# Editing a nanobody against RNA polymerase subunit sigma-70

The starting design is a nanobody that rests its CDR2 and CDR3 loops against a helix of its target, RNA polymerase subunit sigma-70. All structures and binding changes here are computed from predicted interfaces, not measured.

Target sequence: MTLQELSEHYQLRAQLEKDEDILYNLRMAAIPSAHPLDGMPRAPGVSDKVGALAIAIVDMEERISYLKERIAQQEGKISAWISTIENDQTRQIFRMRFIGCLTWAEVAQVIGGRNTENGVKSVCYRYLGASPDGCGGE

Starting nanobody: QVQLVESGGGLVQAGGSLRLSCAASGITFSALTFAWYRQDPGKQRALVARIYRLGSTDYDDSVKGRFTISRDNAKNTVHLQMNSLKPEDTAVYYCNARNLDEYEEYWGQGTQVTVSS

Predicted starting complex, target first:
């Protein structure tokens, strides 16, 4: 498992959040009496564009469904690989960082003791260092 | 009872800086997406910046490079660092929170930012 493959999971989850927020705005724009107080641009004229909003909503729902499938597949792959890690603390650091999407600072705080942000990050980079695809900046 | 309380607004000269804060209580902070909106008299509230649960951000083009949104999940606060302020940044700024899973949205009461030339 490479650092790039592990990092892709976070990127997919971040994109899902943005797409869900977009879907919320599309659905609010499709309701003529909905609260127009969010600052997102509305589609042109609700009565003239109801069909365009419906198409955009369906397209976004399909994109979200696709992202959820990819995330589930990637989580399964990452979880199985993490389960092969013998050292308990190393395994928990990978789980928190790459499944839970905690920041390195949050991981260090949860682990506690003398663990630092850079220390927990170094544990992961050293563990991956033998992989041909594990060499890469994060 | 969900509460969003803004602070840090005030009067500042053009080119100056302000740091807005939003303290959230009564809800699970880490489950929320936060944003700052601004409102000019007689207009709808406009998005200034948004920060998602995992920390990614979006900005209105007019504030990119000048404003920075951030969140501190340990302290249940969201911040907007406003640098290189211009008179056109004068507005009431609102903290906004969304729980996208529950389709819930919350607003603060707003804080006035006034930038004098």
């Amino acid at each position: 498992m490479t650092l790039q493959e592990l990092s892709e999971h976070y990127q997919l989850r971040a994109q899902l959040e943005k797409d869900e927020d977009i879907l919320y705005n599309l659905r609010m724009a499709a309701i003529p009496s909905a609260h127009p107080l969010d600052g997102m641009p509305r589609a042109p004229g609700v009565s003239d564009k109801v069909g365009a909003l419906a198409i955009a909503i369906v397209d976004m729902e399909e994109r979200i469904s696709y992202l959820k499938e990819r995330i589930a597949q990637q989580e399964g792959k990452i979880s199985a690989w993490i389960s092969t890690i013998e050292n308990d603390q190393t395994r928990q650091i990978f789980r928190m960082r790459f499944i839970g999407c905690l920041t390195w600072a949050e991981v260090a705080q949860v682990i506690g003791g003398r663990n630092t942000e850079n220390g927990v990050k170094s544990v992961c980079y050293r563990y991956l260092g033998a992989s041909p695809d594990g060499c890469g900046g994060e | 009872q969900v509460q969003l309380v803004e602070s840090g607004g005030g009067l500042v000269q053009a080119g100056g800086s302000l740091r807005l804060s939003c303290a959230a209580s009564g809800i699970t902070f880490s489950a929320l997406t936060f944003a700052w909106y601004r409102q000019d008299p007689g207009k709808q509230r406009a998005l200034v910046a948004r920060i998602y649960r995992l920390g990614s951000t979006d900005y209105d083009d007019s504030v990119k490079g000048r404003f920075t949104i951030s969140r501190d999940n340990a302290k249940n606060t969201v911040h907007l660092q406003m640098n290189s302020l211009k008179p056109e940044d004068t507005a009431v700024y609102y903290c906004n929170a969304r729980n996208l899973d529950e389709y819930e949205e919350y607003w603060g009461q707003g804080t006035q930012v006034t930038v004098s030339s």

Numbering is sequential along each chain, not by an antibody scheme.

In CDR2, Arg50 forms a salt bridge with target Asp21, Arg53 with target Glu17 and Glu20, and Asp58 with target Lys18, while Tyr52 and Leu54 lie against the helix. In CDR3, Arg98 also pairs with target Asp21, and joins Leu100 and Tyr103 around target Tyr24.

Each variant is made from, and compared with, the best design so far, called the reference.

## Leu54Phe

What happens when this CDR2 leucine becomes an aromatic phenylalanine?

Result: Predicted affinity falls sharply. Leu54 rests against target Arg13 and Glu17, with backbone hydrogen bonds to target Tyr10 and Glu17. The variant cannot be placed reliably, perhaps because the rigid ring fits poorly.

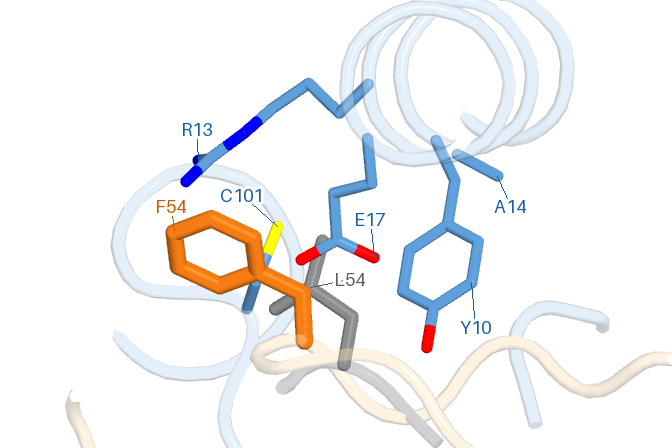
Leu54Phe, with the old side chain gray, the new one orange, and target residues including Tyr10, Arg13 and Glu17 blue. Each close-up shows one of several predicted models, with close polar atoms joined by dashes; the text counts only contacts that most of the models share.

## Arg98Lys

Does it matter which positive side chain occupies this CDR3 position?

Result: Predicted affinity rises, and Lys98 enters the reference. Like arginine, lysine forms a salt bridge with target Asp21, leans on target Tyr24 and hydrogen-bonds to target Asn25. These unchanged contacts do not explain the gain.

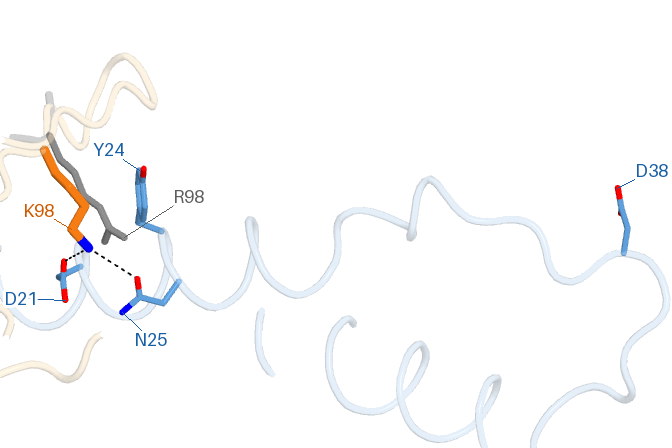
Arg98Lys with target Asp21, Tyr24 and Asn25.

## Leu54Asn

How does a polar side chain of similar size fare at position 54?

Result: Predicted affinity falls steeply. In the current reference, Leu54 lies against target Arg13, Glu17 and Cys101. Asparagine yields no dependable binding arrangement, suggesting that leucine's nonpolar surface matters.

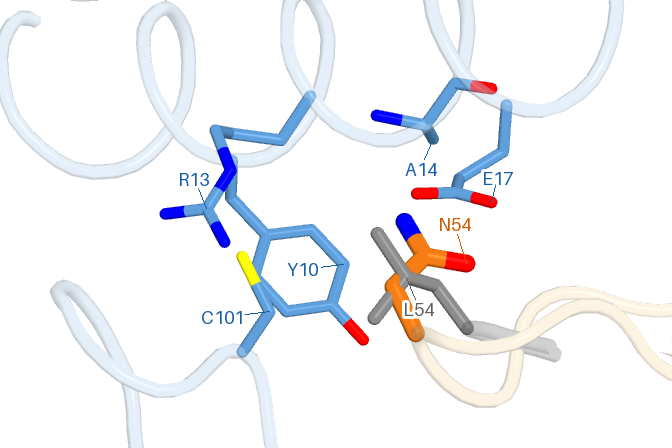
Leu54Asn beside target Arg13, Glu17 and Cys101.

## Leu54Trp

What about tryptophan, with its broad ring system?

Result: There is a large fall in predicted affinity. No trustworthy complex emerges, possibly because tryptophan is too bulky for leucine's place beside target Arg13, Glu17 and Cys101.

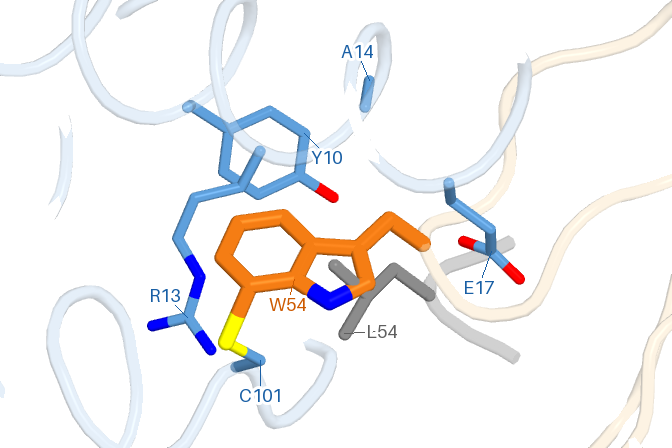
Leu54Trp beside target Arg13, Glu17 and Cys101.

## Tyr52Asn

Can asparagine stand in for this CDR2 tyrosine?

Result: Predicted affinity falls a long way. Tyr52 spreads across target Glu17, Lys18 and Asp21, whereas the variant's placement is uncertain. Charged side chains have carbon stems that a ring can cover, and a short amide probably cannot.

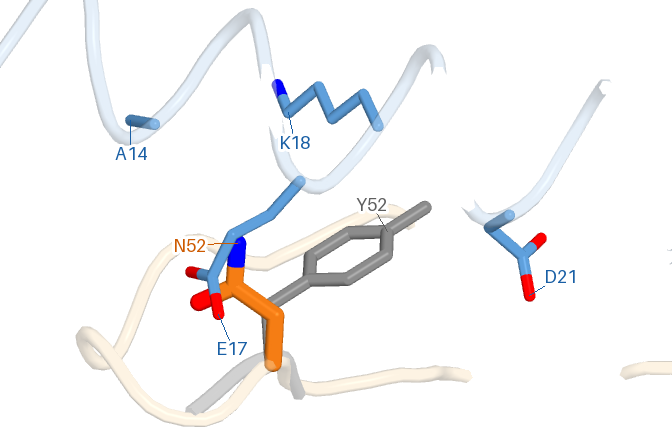
Tyr52Asn laid onto the reference pose, with target Glu17, Lys18 and Asp21.

## Glu105Pro

What does a proline do near the end of CDR3?

Result: It brings a steep fall in predicted affinity. Glu105 only grazes target Tyr24, yet the variant has no convincing fit. Proline restricts the backbone and lacks an amide hydrogen, so it may distort the loop.

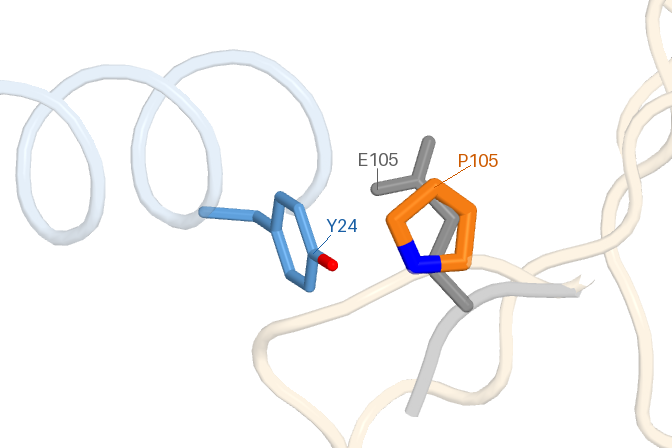
Glu105Pro laid onto the reference pose, with target Tyr24.

## Lys98Trp

How does position 98 respond when a ring replaces its charge?

Result: Predicted affinity falls heavily. The nanobody sits differently, with Trp98 against target Ala52 and Ile55. Lysine's links to target Asp21, Tyr24 and Asn25 are gone, suggesting that they help hold the original placement.

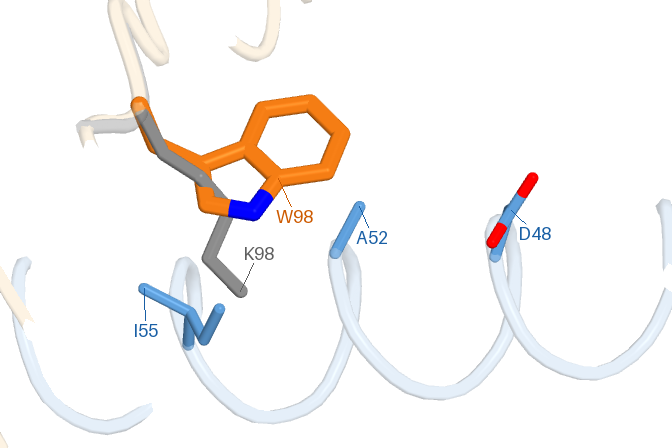
Lys98Trp with the old binder laid onto the new pose, near target Asp48, Ala52 and Ile55.

## Ser56Met

What if this small CDR2 serine becomes a longer, nonpolar methionine?

Result: Predicted affinity falls. Serine only skims the helix, while methionine presses against target Ala14 and Lys18, and binder Arg53 gains packing with target Glu17. The added contacts leave the loss unexplained.

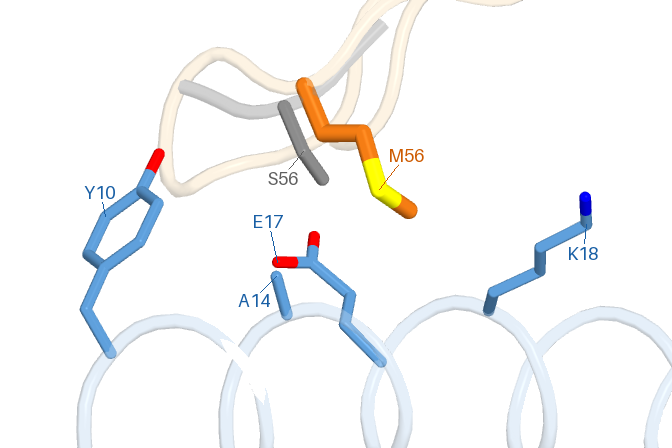
Ser56Met with target Tyr10, Ala14, Glu17 and Lys18.

## Leu54Tyr

Does a ring bearing a hydroxyl suit position 54?

Result: Predicted affinity falls far below the reference. Tyrosine keeps leucine's contacts with target Glu17 and Cys101 and adds a backbone hydrogen bond to target Tyr10, but no longer rests on target Arg13. Its shape may be a poor match.

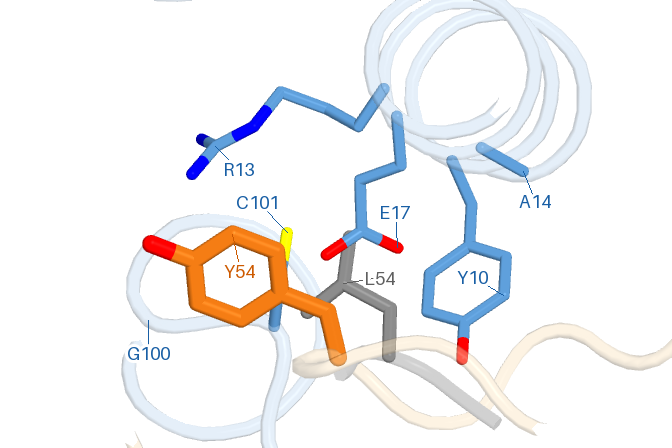
Leu54Tyr with target Tyr10, Arg13, Glu17 and Cys101.

## Leu54Phe with Lys98

Does phenylalanine behave differently now that the binder carries Lys98?

Result: Again, predicted affinity falls sharply. Phe54 lies against target Tyr10, Arg13 and Cys101, with a backbone hydrogen bond to that tyrosine. It gives up leucine's packing and hydrogen bond with target Glu17, which may reflect an awkward fit.

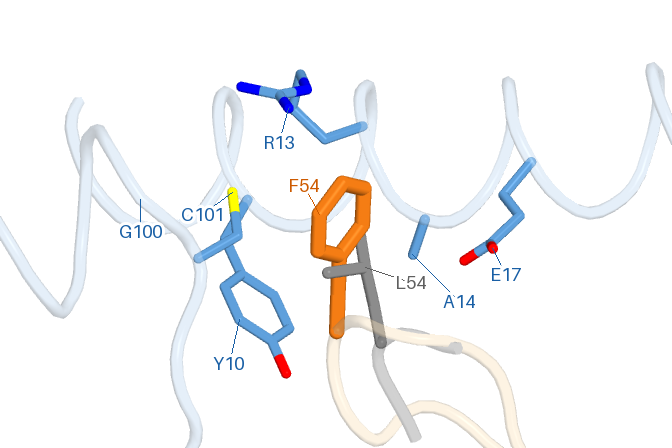
Leu54Phe with target Tyr10, Arg13, Glu17 and Cys101.

## Arg50His

Can histidine do the work of this CDR2 arginine?

Result: Predicted affinity falls. Arginine's packing and salt bridge with target Asp21 dwindle to a faint touch. Histidine is shorter and mostly neutral, which likely accounts for the loss.

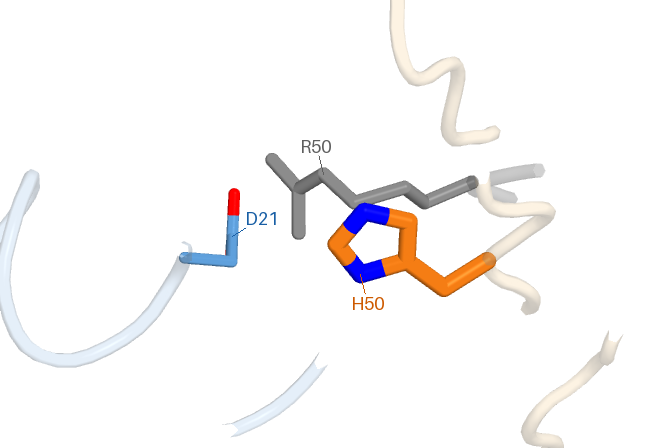
Arg50His beside target Asp21.

## Arg50Lys

And lysine at the same position?

Result: Predicted affinity holds about level, and the reference keeps Arg50. Lysine preserves both the packing and the salt bridge with target Asp21, so a positive charge with enough reach seems to be what counts.

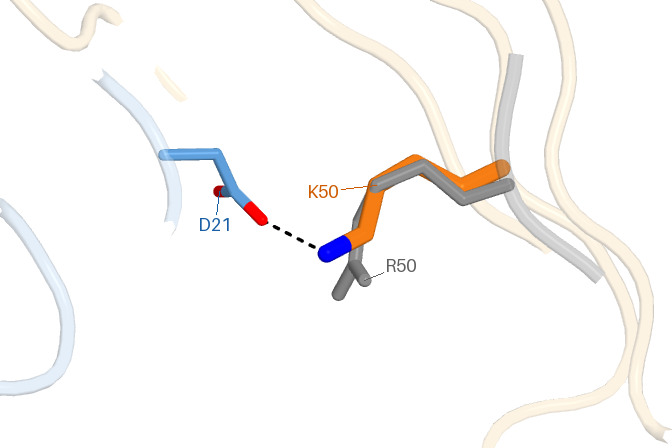
Arg50Lys beside target Asp21.

## Leu100Trp

What follows from enlarging this CDR3 leucine to tryptophan?

Result: A large fall in predicted affinity follows. Leu100 nestles among target Glu20, Asp21 and Tyr24. With tryptophan the complex cannot be modelled confidently, perhaps for lack of room.

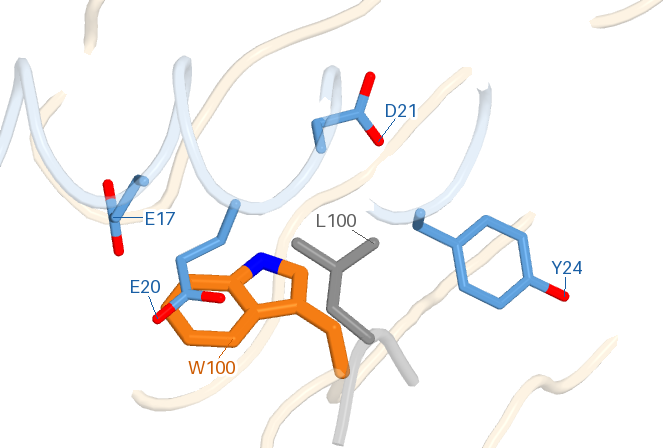
Leu100Trp with target Glu17, Glu20, Asp21 and Tyr24.

## Tyr52Phe

Does the binder's Tyr52 need its hydroxyl?

Result: Predicted affinity is essentially unchanged, and Tyr52 stays. Phenylalanine covers target Glu17, Lys18 and Asp21 just as tyrosine does. Read alongside Tyr52Asn, this points to the ring as the useful part.

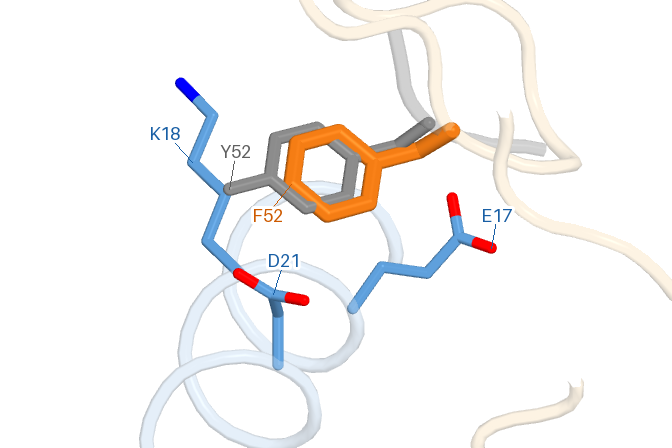
Tyr52Phe with target Glu17, Lys18 and Asp21.

## Arg53Gly

What happens when glycine removes this CDR2 side chain and frees the backbone?

Result: Predicted affinity falls greatly. The backbone hydrogen bond to target Glu17 survives, but the salt bridges with target Glu17 and Glu20 vanish. Lost charge pairing is the likely cause, and a looser loop may contribute.

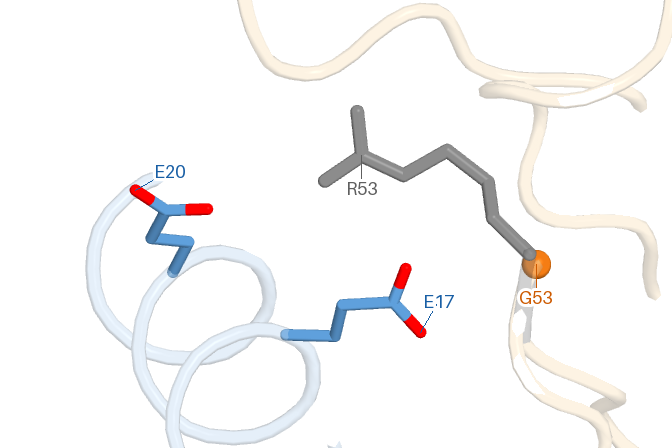
Arg53Gly with target Glu17 and Glu20.

## Gly55Arg

How does the opposite exchange, glycine to arginine, fare further along CDR2?

Result: Predicted affinity rises, so Arg55 joins Lys98 in the reference. Glycine merely brushes target Tyr10, whereas arginine lies against target Thr103 and forms a salt bridge with target Glu106. Its length and charge appear to extend the interface beyond the main helix.

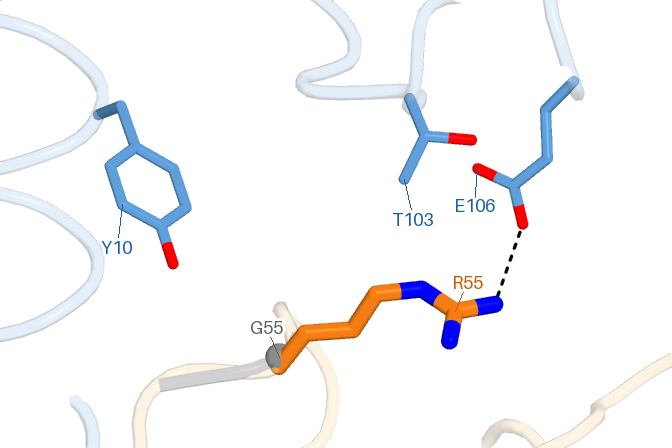
Gly55Arg with target Tyr10, Thr103 and Glu106.

## Leu54Phe with Arg55 and Lys98

Does having Arg55 next door change the answer for phenylalanine?

Result: Predicted affinity still falls steeply, and Leu54 remains. Phenylalanine keeps the backbone hydrogen bonds to target Tyr10 and Glu17 and the packing with target Arg13 and Glu17, and even adds target Cys101. Contacts alone cannot account for this result.

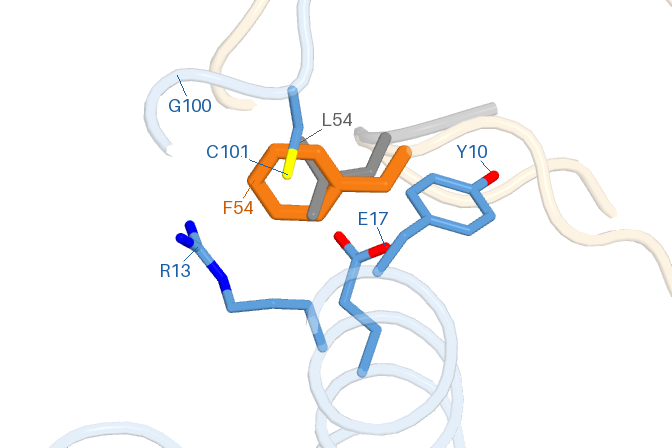
Leu54Phe among target Tyr10, Arg13, Glu17 and Cys101.

## The design with Gly55Arg and Arg98Lys

The best design overall carries Gly55Arg and Arg98Lys. Its interface is confidently modelled, and its predicted affinity is far above that of the start.

Final nanobody: QVQLVESGGGLVQAGGSLRLSCAASGITFSALTFAWYRQDPGKQRALVARIYRLRSTDYDDSVKGRFTISRDNAKNTVHLQMNSLKPEDTAVYYCNAKNLDEYEEYWGQGTQVTVSS

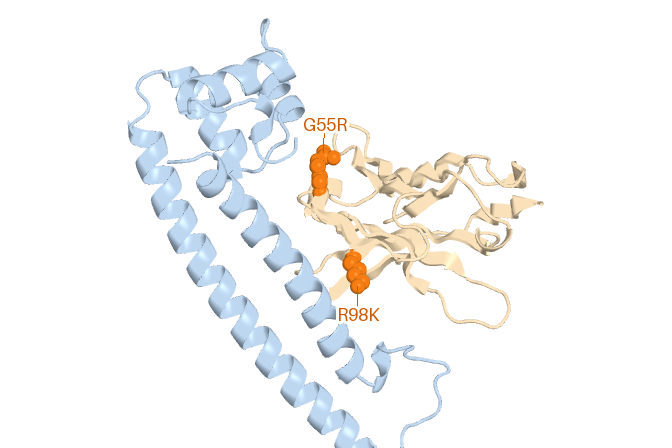
The final complex, with the target pale blue, the binder pale orange, and the Gly55Arg and Arg98Lys side chains as orange spheres.

## What this target wants from a binder

The predictions favor long, positive side chains facing the target's acidic residues. On the binder, that means arginine or lysine at 50 and preferably lysine at 98 for target Asp21, Arg53 for target Glu17 and Glu20, and Arg55 for target Glu106.

Among these charges, they favor an aromatic ring at binder position 52 and medium-sized, nonpolar leucines at 54 and 100. Binder Asp58 pairs with target Lys18, and binder Tyr103 meets target Tyr24 and Arg27, although no variant tests either.

The predictions argue against rings or asparagine at binder position 54, asparagine at 52, tryptophan at 98 or 100, and losing the charge at 50 or 53. They also disfavor methionine at 56 and proline at 105, so even positions that scarcely meet the target deserve care.